# Mutating a minibinder against Peptidase E

The target was Peptidase E: MGKIIAIGGGELKDLDTFSIDSEIVKLTGKKNPKALFIPTASSDAEGYCETFRQIYGDKLGCNIDVLKLVNETPSKEEIKGKILGSDLIYVGGGNTKTMLEIWKKYGVDKLLSQAYEKGIVLSGLSAGAICWFKYGCSDSPRFNDPKDKSVIRINGLGIVNLTLSPHHIREEYRDQGLVKIMKTTPGVGIGLDDNCALEIVDGTYRFIRSKENVGAKKVFYKNDKPICNKVEAGNDFFPINNLIKKNN

The binder started as: MREFYPNLTDEQLAWMERAERRVAEALEAGEDPVSVLRGDDGSRDAAEAQVQQIRRIMRRRRRRR

Here is the predicted structure of the unmutated complex.
């Protein structure tokens, strides 16, 4: 029923994540699905919207729509119609904290939770990966001060009871940030490399990748000590509770 | 900014003006504004598009004067 693909990173324009993008479209079960792009995190950047249209429209055969909340003022009816009338939703990257603030003001967070319950395929990259989870590791401070190298915990929509950290191909810095955040955060954290995605389908999960030699890490604290385990990409799905639990 | 976006709320304008300030500061410092807006949560595609959009707004404002 509920479907999420959360992508750790990669450049859509460069086709870095194309096989993952293909899986997002495939999950709709439709040949020409209605694909909604939500570019709030990039302040509705027009060039990013065009990139999405080229990849998801021209290359993947989707019917494209865009929800602009920063430089347009759509009605509540228009917002609801776009979100709940789509077959898949892709949330673009950028400033995660600002995006979530804007969404809360316009009720987009609640509509996206309803979209999940209706079986609309939810997806996104970086900020758009974080937003589906209870917590996330975000570099939103850098959008206000480029010299602020901190990674902060942010509250996502809470659809999935995990902490999500993107861009782990940048390795020790992101790994250290996730470990630090998980010290004071209940449950389990997942670090996703660029070109790796967590796919959740009907209460089951797998990790998929668009490039070789990328993956994910599971991080949690047990007896006040951090545990960091690699999690393998593969074709088989497993119950999501196996991922959420603090175990191997 | 409101003269180009008359229907936006004060909060929407503040969000756009924050990004514009980041771009202006980077340009004055001789830094790459794409790198400044990208951060780790964004993509290069998104940041490039955002910078291009902000530069168009800045040019329109100069022509108005």
């Amino acid at each position: 029923m509920g479907k999420i693909i959360a992508i750790g990173g990669g450049e859509l324009k460069d086709l870095d994540t194309f096989s993952i993008d293909s899986e997002i479209v495939k999950l709709t079960g439709k040949k020409n699905p209605k694909a909604l792009f939500i570019p709030t995190a990039s302040s509705d950047a027009e060039g990013y919207c065009e990139t999405f249209r080229q990849i998801y429209g021209d290359k993947l055969g989707c019917n494209i729509d865009v929800l602009k909340l920063v430089n347009e003022t759509p009605s509540k009816e228009e917002i609801k119609g776009k979100i709940l009338g789509s077959d898949l939703i892709y949330v673009g990257g950028g400033n995660t904290k600002t995006m979530l603030e804007i969404w809360k003001k316009y009720g987009v967070d609640k509509l996206l939770s309803q979209a999940y319950e209706k079986g609309i395929v939810l997806s996104g990259l970086s900020a758009g990966a974080i937003c589906w989870f209870k917590y996330g590791c975000s570099d939103s401070p850098r959008f206000n001060d480029p010299k602020d190298k901190s990674v902060i915990r942010i509250n996502g929509l809470g659809i999935v009871n995990l902490t999500l950290s993107p861009h782990h191909i940048r390795e020790e810095y992101r790994d250290q940030g996730l470990v630090k955040i998980m010290k004071t955060t209940p449950g389990v954290g997942i670090g996703l490399d660029d070109n790796c995605a967590l796919e959740i389908v009907d209460g089951t999960y797998r990790f998929i990748r668009s490039k070789e030699n990328v993956g994910a890490k599971k991080v949690f604290y047990k007896n006040d000590k951090p545990i960091c385990n690699k999690v393998e990409a593969g074709n088989d799905f497993f119950p999501i509770n196996n991922l959420i639990k603090k175990n191997n | 900014m409101r003269e180009f976006y008359p229907n936006l709320t004060d909060e929407q304008l503040a969000w756009m003006e924050r990004a514009e300030r980041r771009v202006a500061e980077a340009l004055e410092a001789g830094e790459d504004p794409v790198s400044v807006l990208r951060g780790d949560d964004g993509s290069r595609d998104a940041a490039e598009a955002q910078v291009q959009q902000i530069r168009r707004i800045m040019r329109r404002r100069r022509r108005r004067r």

All structures and outcomes described here were computed, and none was measured in an experiment.

## 1. R18Y/R38H/Q50R

R18Y/R38H/Q50R came out behind in the prediction, so the starting design remained the reference, the best design so far. In the original binder, R18 on helix 1 grazed target T98 and N144, loop residue R38 formed a salt bridge with target E11, and Q50 on helix 3 hydrogen-bonded to target S43. The mutant could not be placed reliably, and no single mutation could be blamed.

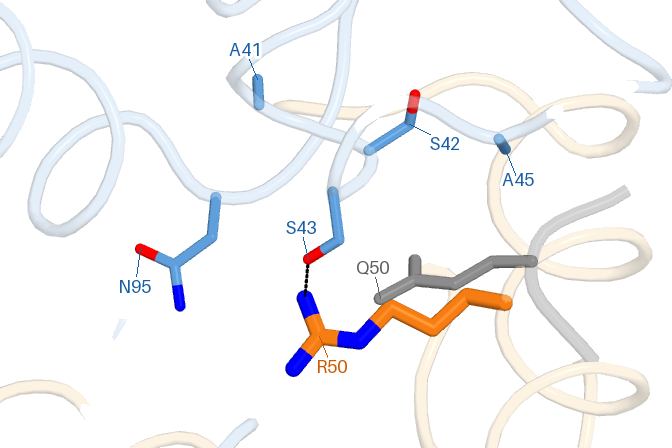
Q50R is shown near target S42, S43 and N95, with the old side chain gray, the new one orange and target residues blue. Here and below, any dashes link polar atoms that lie close in one sampled model; the text counts only contacts that most of the models share.

## 2. L8E/R22E/Q53M

The calculation strongly disfavored L8E/R22E/Q53M, and it was dropped. Binder L8, in the N-terminal loop, had rested against target N71 and E72, while R22 (helix 1) and Q53 (helix 3) hydrogen-bonded to the target backbone at N144 and E46, respectively. Neither glutamate nor methionine can donate such a bond, which may have mattered, but the mutant gave no dependable structure to inspect.

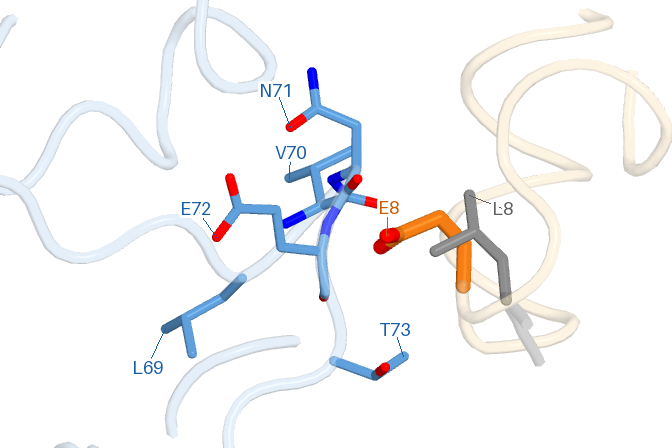
L8E is overlaid on the earlier pose beside target V70, N71 and E72.

## 3. R38N

R38N was predicted to be harmless but no better, and was not kept. The binder loop gave up its salt bridge to target E11 and escaped the like charge of target R170, leaving the asparagine just within reach of target R142. Losing an attraction and a repulsion together may have evened out.

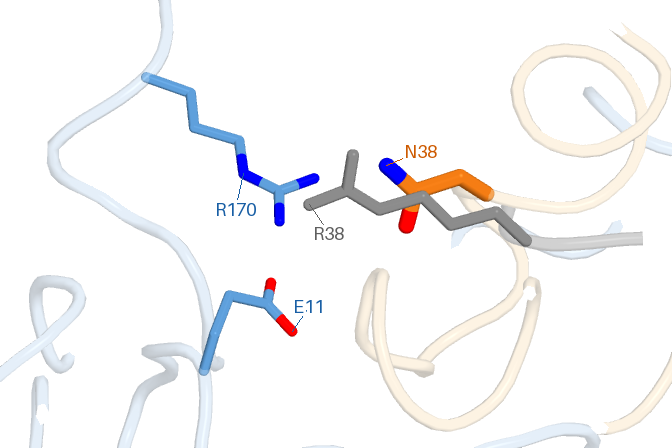
R38N is shown with target E11 and R170.

## 4. A49G

With A49G, the design was expected to be a weaker binder, and the reference stood. The alanine's methyl group, on helix 3, had sat against target G47 and Y48. Glycine removes that group and makes a helix more flexible. Either could have mattered in this background, although the mutant's placement was too uncertain to tell.

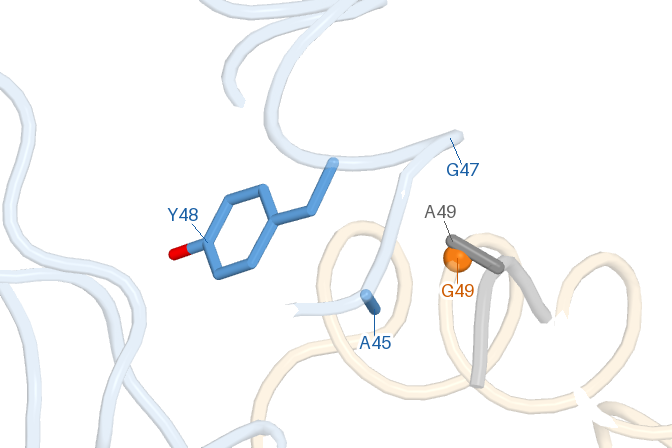
A49G is shown beside target A45, G47 and Y48.

## 5. D40G

D40G left the prediction about level and was not adopted. In the binder's loop, D40 had formed salt bridges with target R142 and R170 but also lay near the negative target D139. Glycine made only faint contacts, while the backbone of binder G42 gained a hydrogen bond to target R170. The aspartate apparently offered little net benefit.

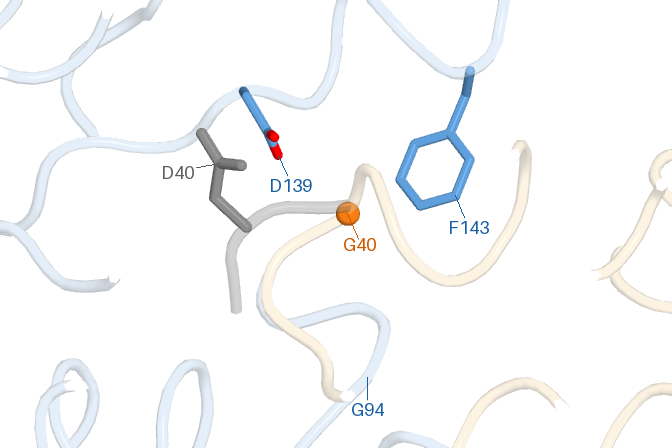
D40G is shown near target G94, D139 and F143, with the old binder overlaid on the new pose.

## 6. D40V/D45N/Q50R

The modelled interface deteriorated with D40V/D45N/Q50R, which was discarded. Besides removing the charge at binder position 40, it altered helix 3, where D45 had hydrogen-bonded to the backbone of target K13 and Q50 to target S43. No trustworthy arrangement emerged. Q50R had now appeared in two disfavored mutants, but never alone.

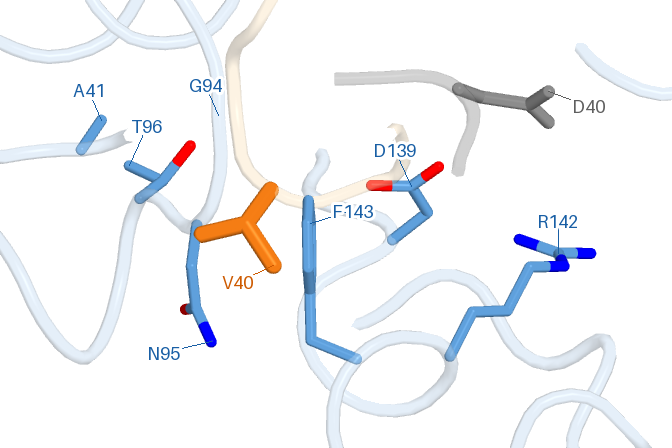
D40V is overlaid on the earlier pose near target D139, R142 and F143.

## 7. Y5F

Y5F was predicted to be harmful, so tyrosine stayed. This residue of the binder's N-terminal loop had leaned on target N71. Phenylalanine lacks only the hydroxyl, yet the mutant had no well-defined position on the target. The tyrosine's contacts did not explain this.

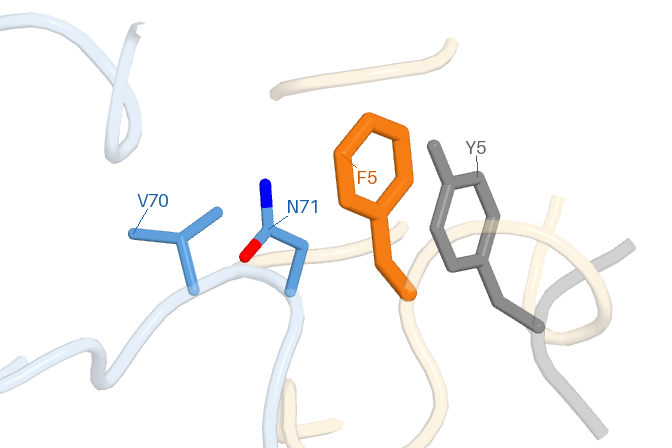
Y5F is overlaid on the earlier pose beside target V70 and N71.

## 8. W15E/D40G/S43D

W15E/D40G/S43D came out ahead in the prediction and became the reference. On helix 1, W15 had touched target I102, whereas E15 lay against target F143 and hydrogen-bonded to N144. In the binder loop, G40 kept a backbone hydrogen bond to target D139. Binder S43 had hardly engaged the target, but D43 hydrogen-bonded to target H167 and the G10 backbone and formed a salt bridge with R170, despite the nearby negative E11.

The N-terminal loop also shifted, with binder N7 bonding to the backbone of target L69 and E72. Since D40G alone had been neutral, the gain probably involved one or both of the other mutations.

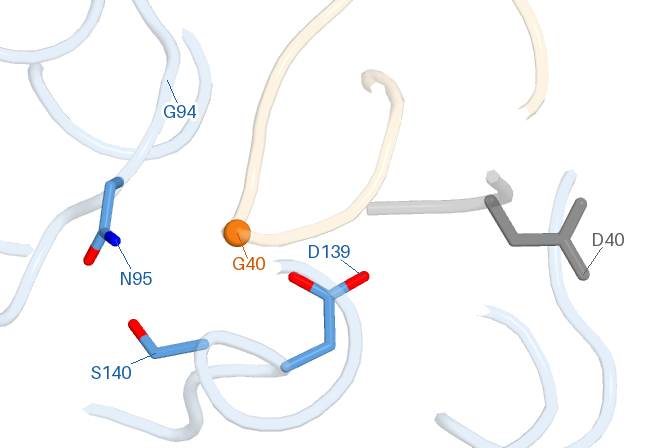
D40G is shown near target G94, N95, D139 and S140, with the old binder overlaid on the new pose.

## 9. Q50M

Q50M was favored by the calculation and carried forward. In the reference, this helix 3 glutamine only rested against target S42. Methionine kept that contact and also reached target F143. A flexible, nonpolar side chain plausibly suited the aromatic ring better than an amide did.

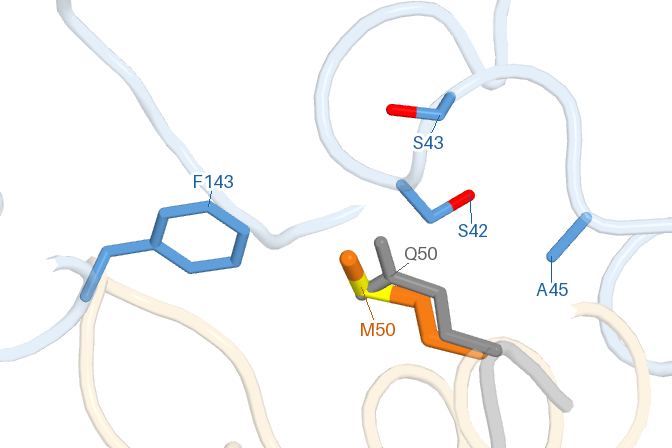
Q50M is shown with target S42, S43, A45 and F143.

## 10. D43M

D43M was expected to make a much weaker binder and was rejected. The loop aspartate had hydrogen-bonded to target G10 and H167 and paired with R170. Methionine touched target S126 and H167 without replacing those polar interactions, and binder G40 and D41 lost backbone bonds to target N95 and A127. This suggested that nonpolar bulk was a poor substitute for a hydrogen-bond acceptor here.

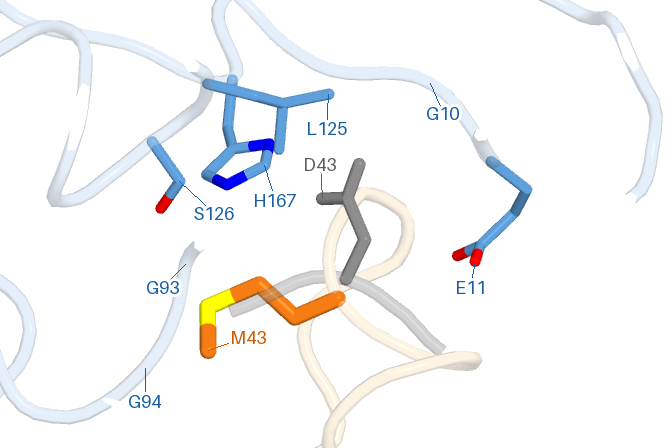
D43M is shown among target G10, E11, S126 and H167.

## 11. F4T/L37F/D45Y

The modelled interface deteriorated sharply with F4T/L37F/D45Y, and none of these mutations was kept. Binder loop position 4 stayed peripheral, while F37 on helix 2 settled against target F143 and binder E15 and A19 lost contact with that ring. On helix 3, Y45 exchanged the aspartate's hydrogen bonds to the backbone of target L12 and K13 for bonds to G47 and T51. Either rearrangement could have cost more than the new contacts returned.

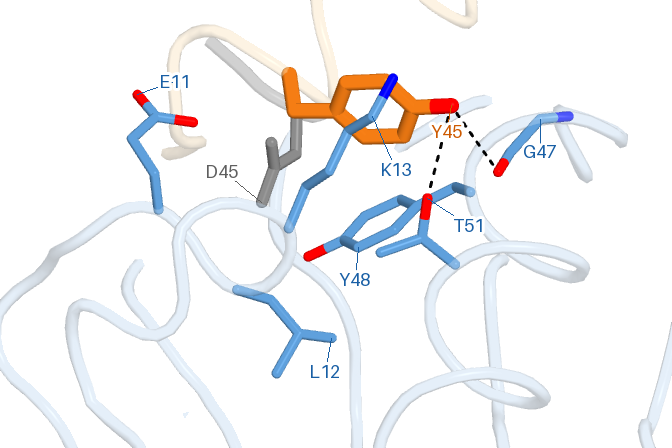
D45Y is shown with target L12, K13, G47, Y48 and T51.

## 12. R22I

R22I fell behind the reference in the prediction and was set aside. From helix 1, the arginine had hydrogen-bonded to the backbone of target F143 and N144. Isoleucine retained only the contact with target P146, and binder E15 and A19 again came away from target F143. A long hydrogen-bond donor seemed to help hold this helix in place.

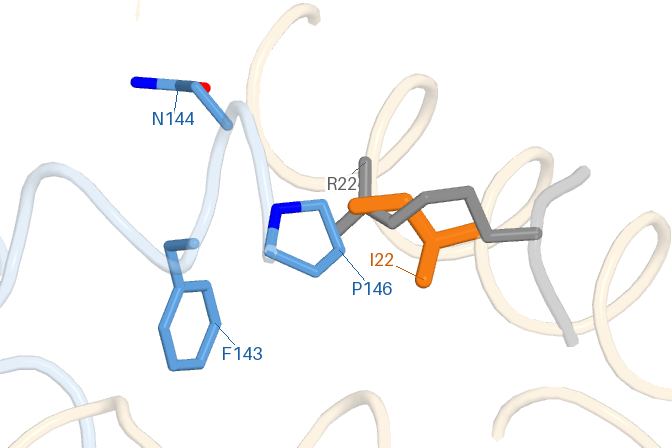
R22I is shown beside target F143, N144 and P146.

## 13. P6V/M16L/D43E

The calculation disfavored P6V/M16L/D43E, leaving the reference unchanged. In the N-terminal loop, V6 added a backbone hydrogen bond to target V70, but L16 on helix 1 only skimmed target F143, where methionine had made firm contact. Binder E43 kept the bonds to target G10 and H167 and added one to S126, yet lacked the R170 salt bridge. The effects of the three mutations could not be separated.

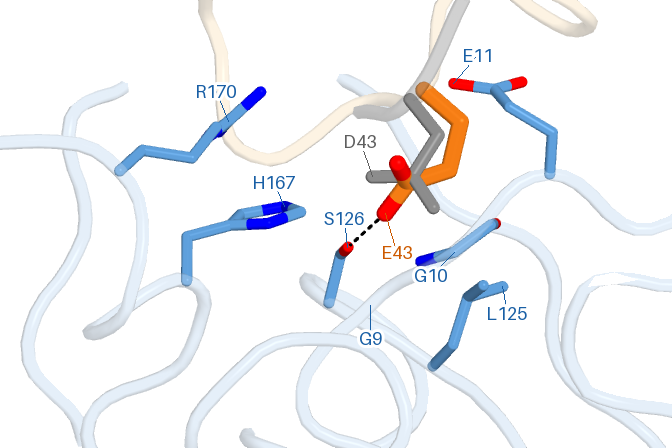
D43E is shown among target G10, S126, H167 and R170.

## 14. Q12V

Q12V was predicted to be very harmful and was not retained. The helix 1 glutamine had touched target T98 and hydrogen-bonded to E101. Valine contacted target T98 and I102 but could not make that bond. Binder P6 and N7 also lost contacts along target L69 to N71, so the glutamine may have helped position the neighboring loop.

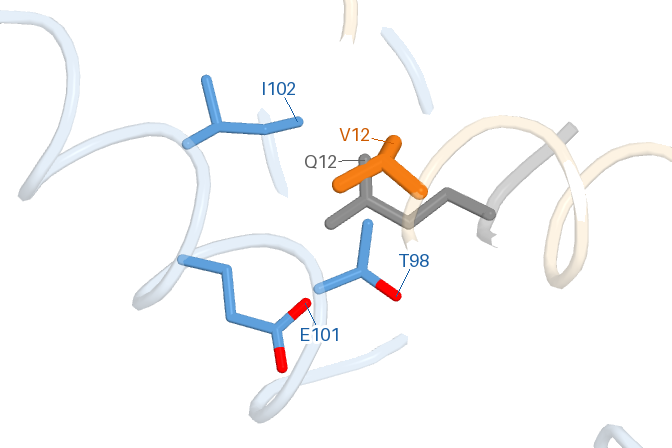
Q12V is shown with target T98, E101 and I102.

## 15. G42M

The modelled interface improved with G42M, making this mutant the reference. The loop glycine had only brushed the target, whereas methionine nestled against target G94 and F143. Binder D41 and D43 lost hydrogen bonds to the backbone of target A127 and G10, respectively, but covering more of the aromatic ring apparently outweighed those losses.

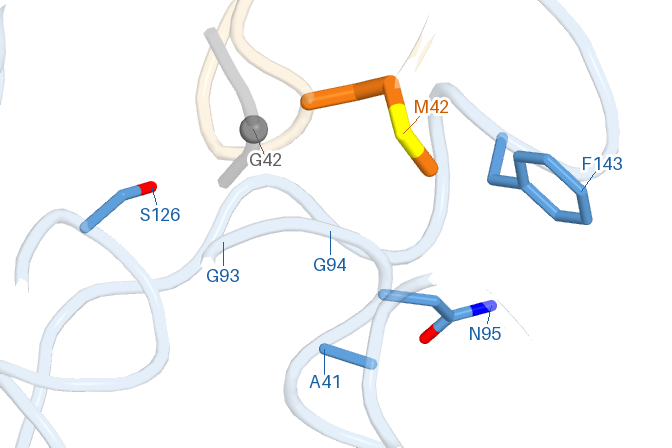
G42M is shown among target G93, G94, N95 and F143.

## 16. A49T

A49T came out far behind in the prediction, and alanine was kept. The helix 3 alanine had fitted against target G47 and Y48, while threonine contacted only G47. Its branched side chain may have been too bulky for this close approach, or less suited to the helix.

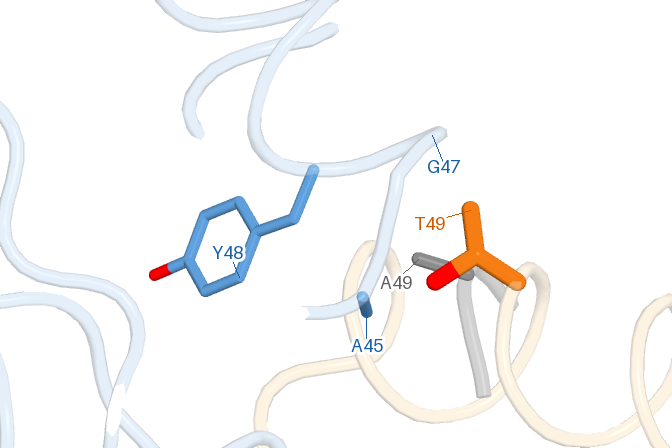
A49T is shown beside target A45, G47 and Y48.

## 17. A49G

This time A49G was predicted to be harmless, though it did not replace the reference. Glycine kept only light contact with target A45, G47 and Y48. The same mutation had been disfavored in the starting design, so the contacts acquired since then may have made the methyl group dispensable.

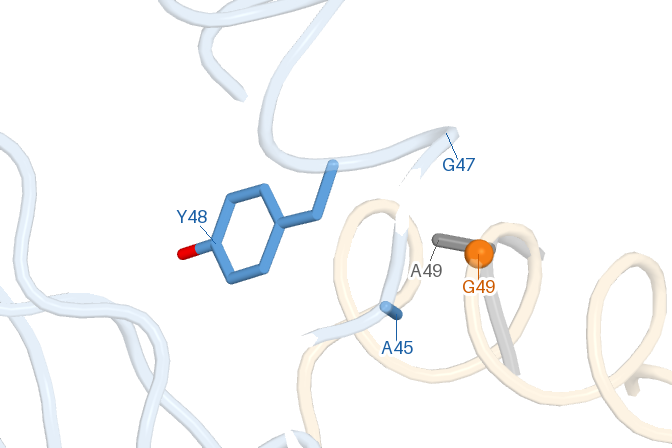
A49G is shown with target A45, G47 and Y48.

## The final design

The best design, mutant 15, combined W15E/D40G/G42M/S43D/Q50M: MREFYPNLTDEQLAEMERAERRVAEALEAGEDPVSVLRGGDMDRDAAEAMVQQIRRIMRRRRRRR

It came out far ahead of the start in the prediction, with a confidently modelled interface.

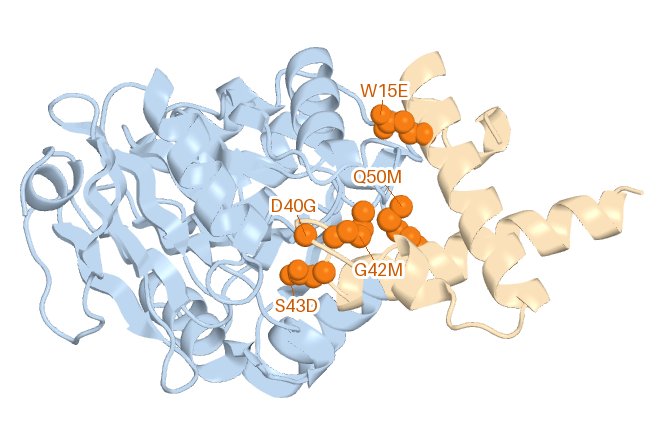
The final complex is shown with the target pale blue, the binder pale orange and the side chains changed from the start as orange spheres.

## What this target wants from a binder

The predictions favored flexible, nonpolar side chains around target F143. Methionines at binder positions 42 and 50 each helped as single mutations, joining E15, M16 and A19 around that ring.

Elsewhere they favored specific polar groups: binder Q12 bonding to target E101, R22 donating to the target backbone at F143, and D43 bonding to target H167. Nonpolar replacements at each were disfavored, strongly at 12 and 43. The final model also used binder D41 against target T96, S138 and R174, binder D45 against the backbone of target L12 and K13, and binder N7 along target L69 to T73, although none of these was mutated alone.

At binder position 49, facing target G47 and Y48, the predictions favored a small residue. Alanine was the safest, glycine was tolerated only in the later background, and threonine was best avoided. The starting salt bridges of binder R38 and D40, each beside a like charge on the target, appeared dispensable.